# Reshaping a minibinder for Kelch-like protein 17

The starting design is a 71-residue minibinder that lays two helices and a pair of strands against Kelch-like protein 17 (isoform X2, from Neoptera).

Target sequence, possibly a single domain: MFVHLNGQLCDVTLRCGMDTIHAHRVVLASTSPYFHAMFNDDMVEKGQTEIGFQDIDAMALRHLVDFSYTGEIMITEENVQVLLPASSLLQISSVREACCKFLMRQLHPSNCLGIRSFAGE

Starting binder: QLQEELFELAREGMEFFSKPKVVDNPGNGNYVILRFADEEDVREFREMRDELFRLIREIYRELAEEKARQQ

The predicted pose of the binder on its target:
């Protein structure tokens, strides 16, 4: 279970497979236009709201939530393939772009066609 | 209202989260770390996060006091 600043006052629960993540709506909204649109002015009742995800890997979701709190995320050969679609769904562009660059580097680590691949989406 | 202020601060935060940059790993390149690259951005991020949590605590304190008065 991930616990942020005090661990109290969490107002949303994210469910992904067997995992649950307790978080703060405003922190998620500050990172993700997806969550911002979901929570803006159409907020459900006060207290914990449970939101289920079926198309996102649980580990990827946890890493993106941690990114929302810390401003840091590690992208690895093991996680990039699940992290990319999760970041795309949540519209976290900096992570999505980093995942794309990481994957392009794996396909062509030294065989650049003279083009920097970071913006090669 | 405090909730409106909170979500406006969150919207401003989305622009801030475009600033993290890939920082090369300290190894053979089998991972990268995305993070704020300079100390000023780290400081501003922490200040924004602190303000978000200050507002959250204030909102929930007021709600708890209101519920207590309704008993």
């Amino acid at each position: 279970m991930f616990v942020h600043l005090n661990g109290q006052l969490c107002d949303v629960t994210l469910r992904c497979g067997m995992d649950t993540i307790h978080a703060h709506r405003v922190v998620l909204a500050s990172t993700s236009p997806y969550f911002h649109a979901m929570f803006n002015d159409d907020m459900v009742e006060k207290g914990q709201t449970e939101i289920g995800f079926q198309d996102i890997d649980a580990m990827a979701l946890r890493h993106l939530v941690d990114f929302s709190y810390t401003g840091e995320i590690m992208i690895t050969e093991e996680n990039v393939q699940v992290l990319l679609p999760a970041s795309s769904l949540l519209q976290i562009s900096s992570v999505r772009e980093a995942c794309c660059k990481f994957l392009m580097r794996q396909l062509h680590p030294s065989n650049c066609l003279g083009i920097r691949s970071f913006a090669g989406e | 209202q405090l909730q409106e202020e909170l979500f406006e601060l969150a919207r401003e935060g989305m622009e801030f989260f475009s600033k993290p940059k890939v920082v090369d790993n300290p190894g053979n390149g089998n991972y990268v770390i995305l993070r704020f690259a300079d100390e000023e951005d780290v400081r501003e991020f922490r200040e924004m996060r602190d303000e978000l949590f200050r507002l959250i605590r204030e909102i929930y304190r007021e709600l708890a006091e209101e519920k207590a008065r309704q008993q």

The binder's first helix crosses target A29, S30 and H36, and its second covers target H24, V26 and V27. In its second strand, V32 and L34 form backbone hydrogen bonds with target I75 and I73.

All structures and binding changes here are computed predictions, not laboratory observations. Each variant mutates the best binder so far, called the reference.

## 1. Q3→E/R11→P

Q: In the first helix, Q3 grazes target M43 and R11 grazes target H36. Does Q3→E/R11→P increase predicted binding, decrease it, or leave it unchanged?

A: It decreases sharply. The variant has no reliable pose, so contacts cannot explain the loss. Proline may disrupt the helix, but neither mutation is tested alone.

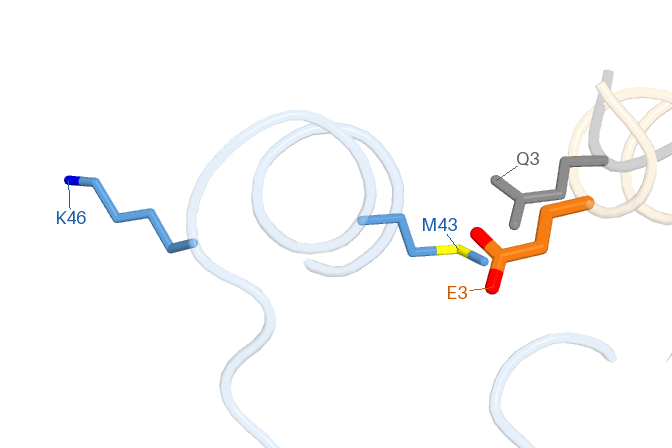
Q3→E near target M43 and K46, with the old side chain gray, the new one orange and target residues blue. Throughout, dashed lines are the polar contacts of just the one model drawn; the text counts only contacts that most of the models share.

## 2. I33→R/I56→M

Q: Strand residue I33 brushes target I73 and M74, while I56 in the second helix meets target L9, H24 and V26. Is I33→R/I56→M predicted to bind better, worse or the same?

A: Better, and it becomes the reference. R33 forms a salt bridge with target E72, M56 retains target H24, and binder Y60 gains a hydrogen bond to target D11. Either polar contact could contribute.

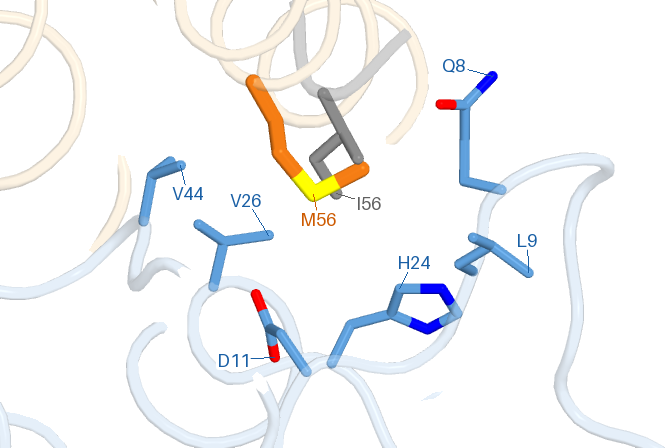
I56→M among target L9, D11, H24, V26 and V44.

## 3. R57→F

Q: R57, in the second helix, now only skims target Q8. Is R57→F tolerated without loss of predicted affinity?

A: Yes, with essentially no change, so the reference stays. The ring rests on target L9, a hydrophobic contact that apparently adds little.

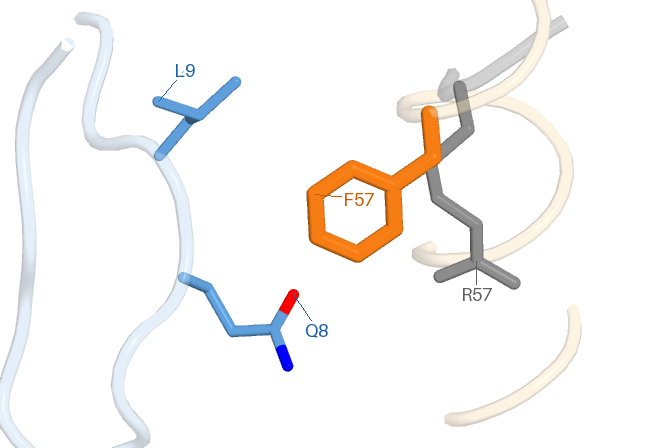
R57→F beside target Q8 and L9.

## 4. Y60→D

Q: Farther along that helix, Y60 hydrogen-bonds to target D11 and leans on target V44. Does Y60→D raise modelled binding, lower it, or neither?

A: It lowers it. D60 holds no lasting contact. Aspartate is probably too short to replace tyrosine, and its charge may repel target D11.

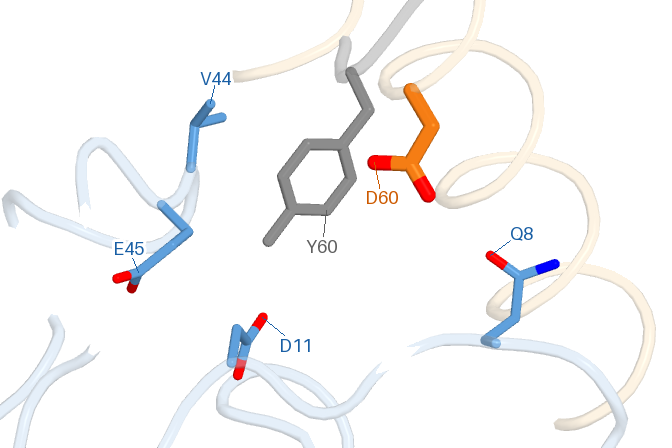
Y60→D near target D11, V44 and E45.

## 5. Y31→L

Q: Y31, in the second strand, lies against target M74 and T76. How does Y31→L compare with the reference in predicted binding?

A: It is worse. Leucine touches the same two residues, but perhaps covers them less well than a broad ring. Binder F17 also loses its backbone hydrogen bond to target S94.

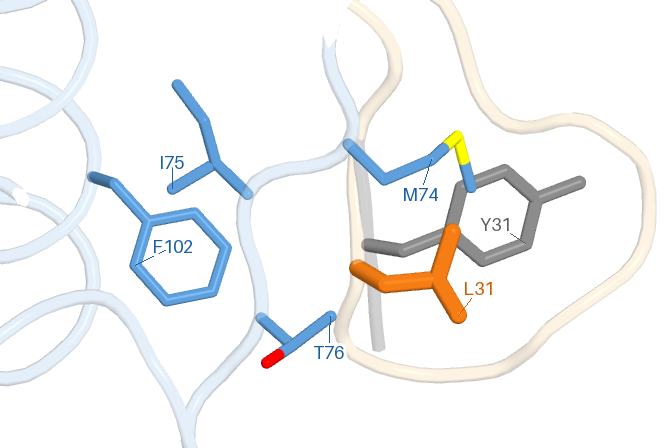
Y31→L beside target M74 and T76.

## 6. Q3→R/M14→V

Q: In the first helix, Q3 lightly contacts target D41, M43 and V44. Binder M14 meets target P33 and H36 and shares a backbone hydrogen bond with target S30. Is Q3→R/M14→V tolerated?

A: Yes, and predicted affinity even improves, so both mutations carry forward. R3 only grazes target V44. V14 keeps methionine's contacts and also nestles against target S30. A compact side chain may fit better here, though the pair shares the credit.

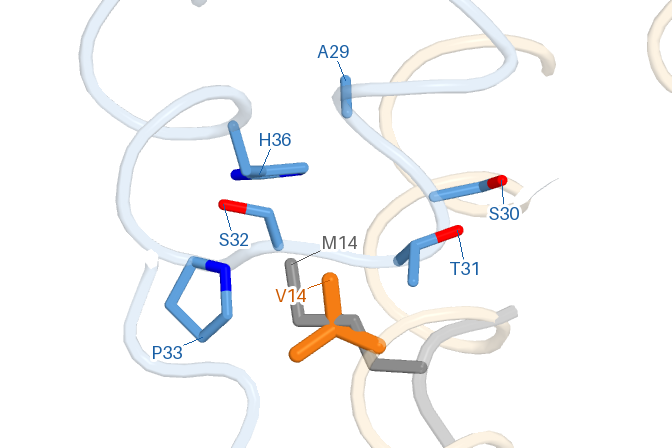
M14→V against target S30, P33 and H36.

## 7. A10→P/F53→L

Q: A10, in the first helix, sits against target A29, S30 and M43, while F53 in the second covers target H24 and V27. Does computed binding rise, fall or hold with A10→P/F53→L?

A: It falls steeply. P10 loses target S30, while L53 keeps both partners and adds target N6. Proline lacks the amide hydrogen a helix needs and may distort it, although losing the ring could also matter.

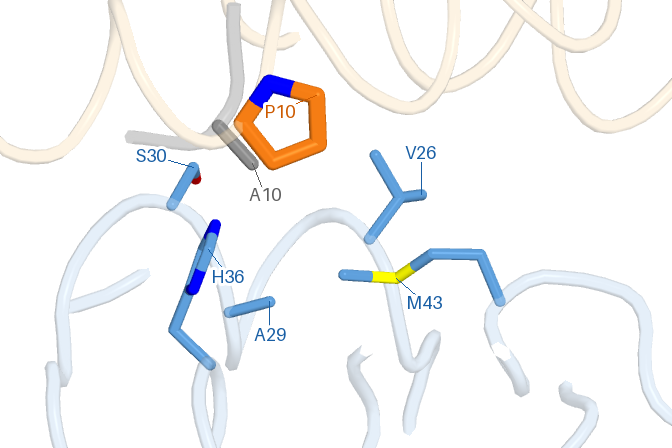
A10→P near target A29, S30 and M43.

## 8. R3→V/F17→W

Q: At opposite ends of the first helix, R3 brushes target V44 and F17 contacts target T31, F67, S68 and G71. Should we expect R3→V/F17→W to bind better, worse or the same?

A: Far worse, by prediction. V3 has no stable contact, while W17 keeps those partners and adds a hydrogen bond to the target S30 backbone. Binder M56 and I59 both lose target V44. The larger ring may shift the binder, or the arginine may be missed.

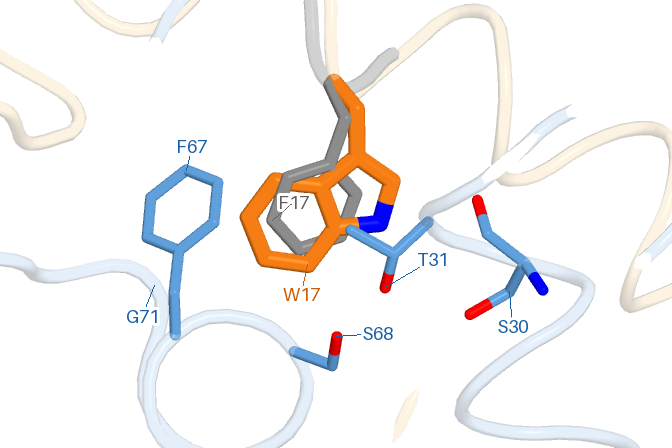
F17→W among target S30, T31, F67, S68 and G71.

## 9. L6→M/F36→I

Q: L6 in the first helix touches target V26, and loop residue F36 rests on target G71. Does predicted affinity survive L6→M/F36→I?

A: No, much is lost. M6 still meets target V26. I36 makes a backbone hydrogen bond with target G71, but neither it nor binder F45 now lies against that glycine. Losing this aromatic cover is one plausible cause.

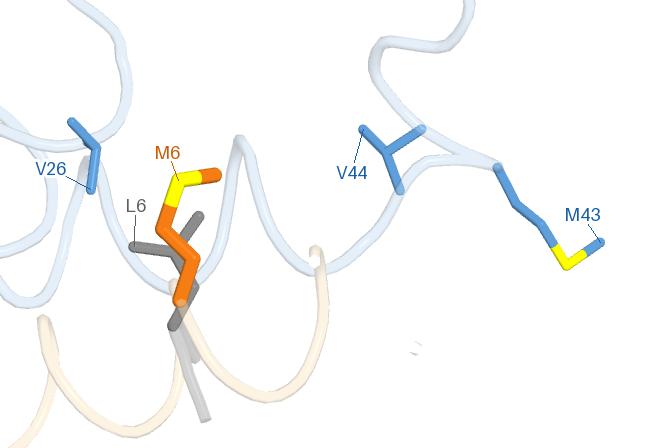
L6→M near target V26, M43 and V44.

## 10. D24→P

Q: Loop residue D24 has no persistent target contact in this reference. Is modelled binding increased, decreased or unchanged by D24→P?

A: About unchanged, and the mutation is not kept. P24 makes no lasting contact either, and the loop seems to accommodate its rigidity.

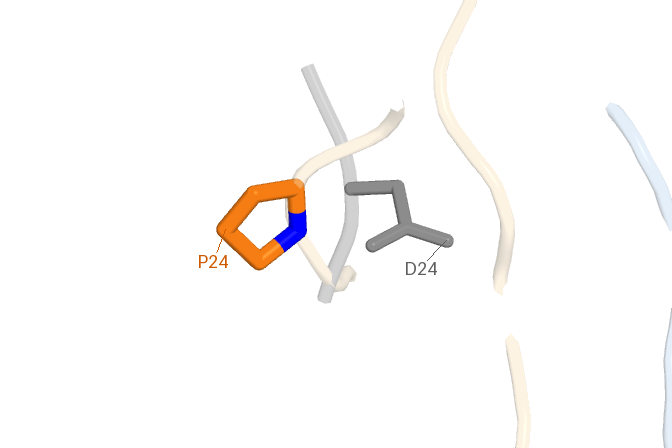
D24→P, with no target residue close enough to draw.

## 11. G13→A/R49→E

Q: G13, in the first helix, just reaches target S30, and R49 in the second hydrogen-bonds to the target Y69 backbone. Is G13→A/R49→E predicted to be better, worse or the same?

A: Far worse. A13 presses against target S30, E49 trades the hydrogen bond for contact with target V3, and binder R33 loses its salt bridge. Glutamate cannot replace arginine as a donor, and the added methyl may crowd the interface; either could be responsible.

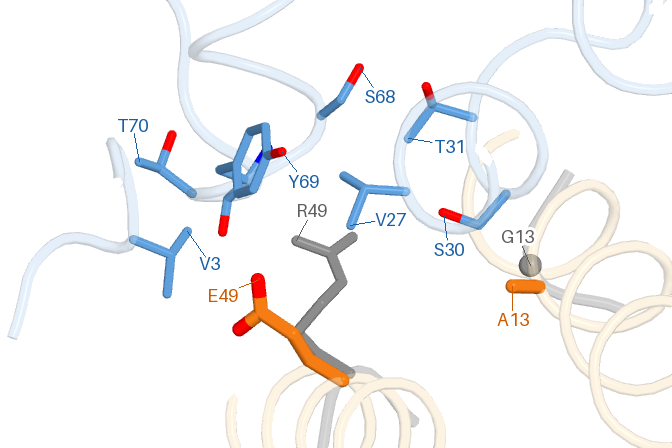
G13→A/R49→E near target V3, S30 and Y69.

## 12. F17→M

Q: Binder F17 lies among target T31, F67, S68 and G71, its backbone hydrogen-bonded to target S94. Is F17→M tolerated?

A: Yes, predicted affinity improves, making this the reference. M17 keeps target T31, F67 and the backbone bond, and binder V14 gains target T31. A slimmer, flexible side chain may let the helix settle more comfortably.

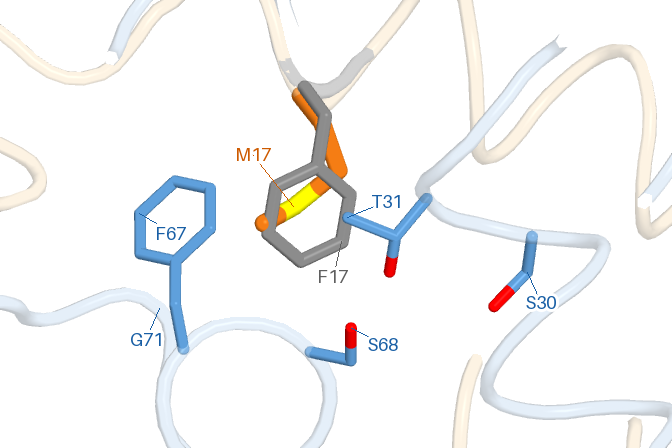
F17→M among target T31, F67, S68 and G71.

## 13. R35→Y/F36→L

Q: Where the second strand ends, R35 contacts target E72 and F36 covers target G71. Does R35→Y/F36→L strengthen predicted binding, weaken it, or neither?

A: It weakens it. Y35 retains target E72, but L36 hardly reaches target G71. The cost may come from losing a flat ring over glycine, a positive charge beside glutamate, or both.

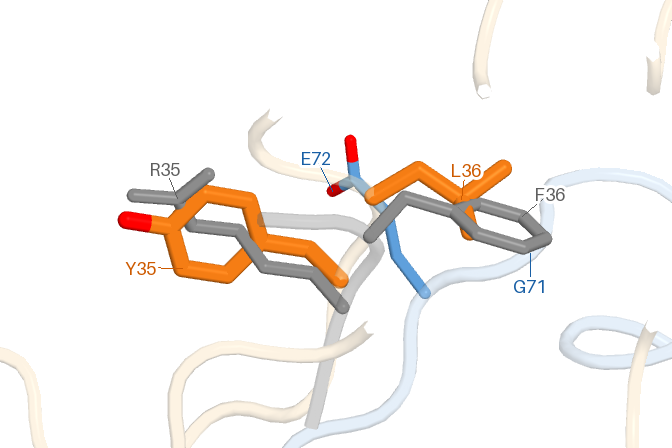
R35→Y/F36→L beside target G71 and E72.

## 14. V32→P

Q: Strand residue V32 touches target I75 and F102 and pairs with the target I75 backbone. Is V32→P better, worse or the same in computed binding?

A: About the same, so valine stays. Proline loses the packing against target I75 but keeps target F102 and the backbone bond, presumably through its carbonyl.

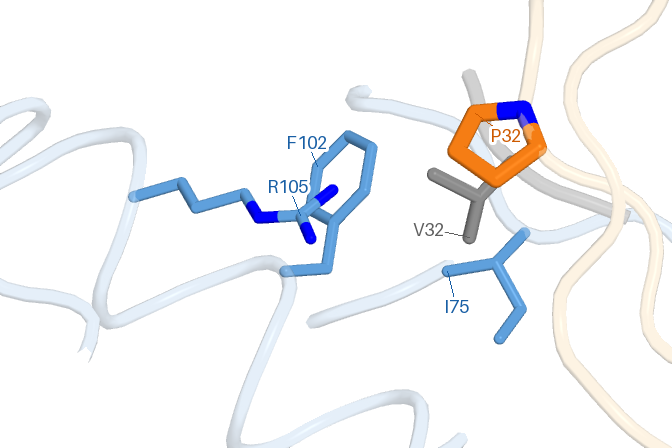
V32→P near target I75 and F102.

## 15. L52→I

Q: L52, in the second helix, makes glancing contact with target V26 and S30. Is L52→I tolerated?

A: Yes, with predicted affinity roughly level, and the reference stands. I52 settles against target V26 while first-helix contacts rearrange, so gains and losses may cancel.

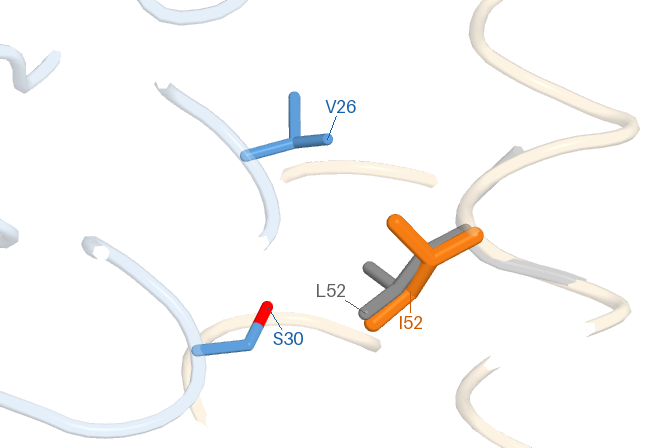
L52→I beside target V26 and S30.

## 16. D24→P

Q: In the current reference, loop residue D24 forms a salt bridge with target R105. Does D24→P now move predicted binding up, down or not at all?

A: Hardly at all, and aspartate remains. The bridge disappears with nothing replacing it, suggesting that it contributes little.

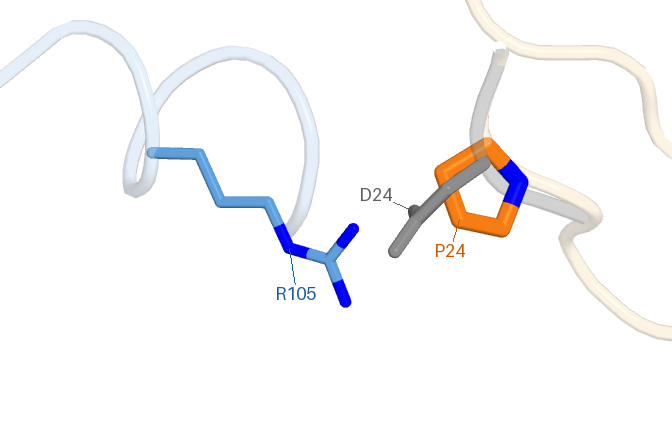
D24→P near target R105.

## What the predictions favor

The best design is variant 12, carrying Q3→R/M14→V/F17→M/I33→R/I56→M. It is predicted to bind far better than the start, with a confidently modelled interface.

Final binder: QLREELFELAREGVEFMSKPKVVDNPGNGNYVRLRFADEEDVREFREMRDELFRLMREIYRELAEEKARQQ

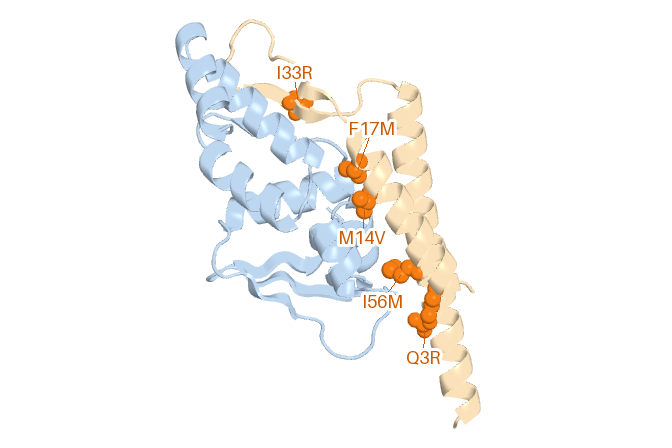
The final complex, with the target pale blue, the binder pale orange and side chains that differ from the start as orange spheres.

The predictions favor a first helix with compact residues near target S30, namely binder A10, G13 and V14, followed by flexible M17. Of the retained mutations, only F17→M is isolated as a gain. Binder R3 ends up hydrogen-bonded to the target V44 backbone, whereas the R33 salt bridge is not among the final contacts.

The second strand pairs with target I73 and I75 and supplies hydrophobic L34, which is never varied. Aromatics flank it: Y31 outperforms leucine, and both variants replacing F36 fare worse, though each carries another mutation. On the second helix, F53 and M56 provide hydrophobic contact, while Y60 offers a ring to target V44 and a hydrogen bond to target D11.

Binder positions 24, 32, 52 and 57 accept the substitutions tried without benefit. The predictions argue against a short acid at 60 and, less certainly because the mutations come in pairs, against proline in the first helix, tryptophan at 17 and glutamate at 49.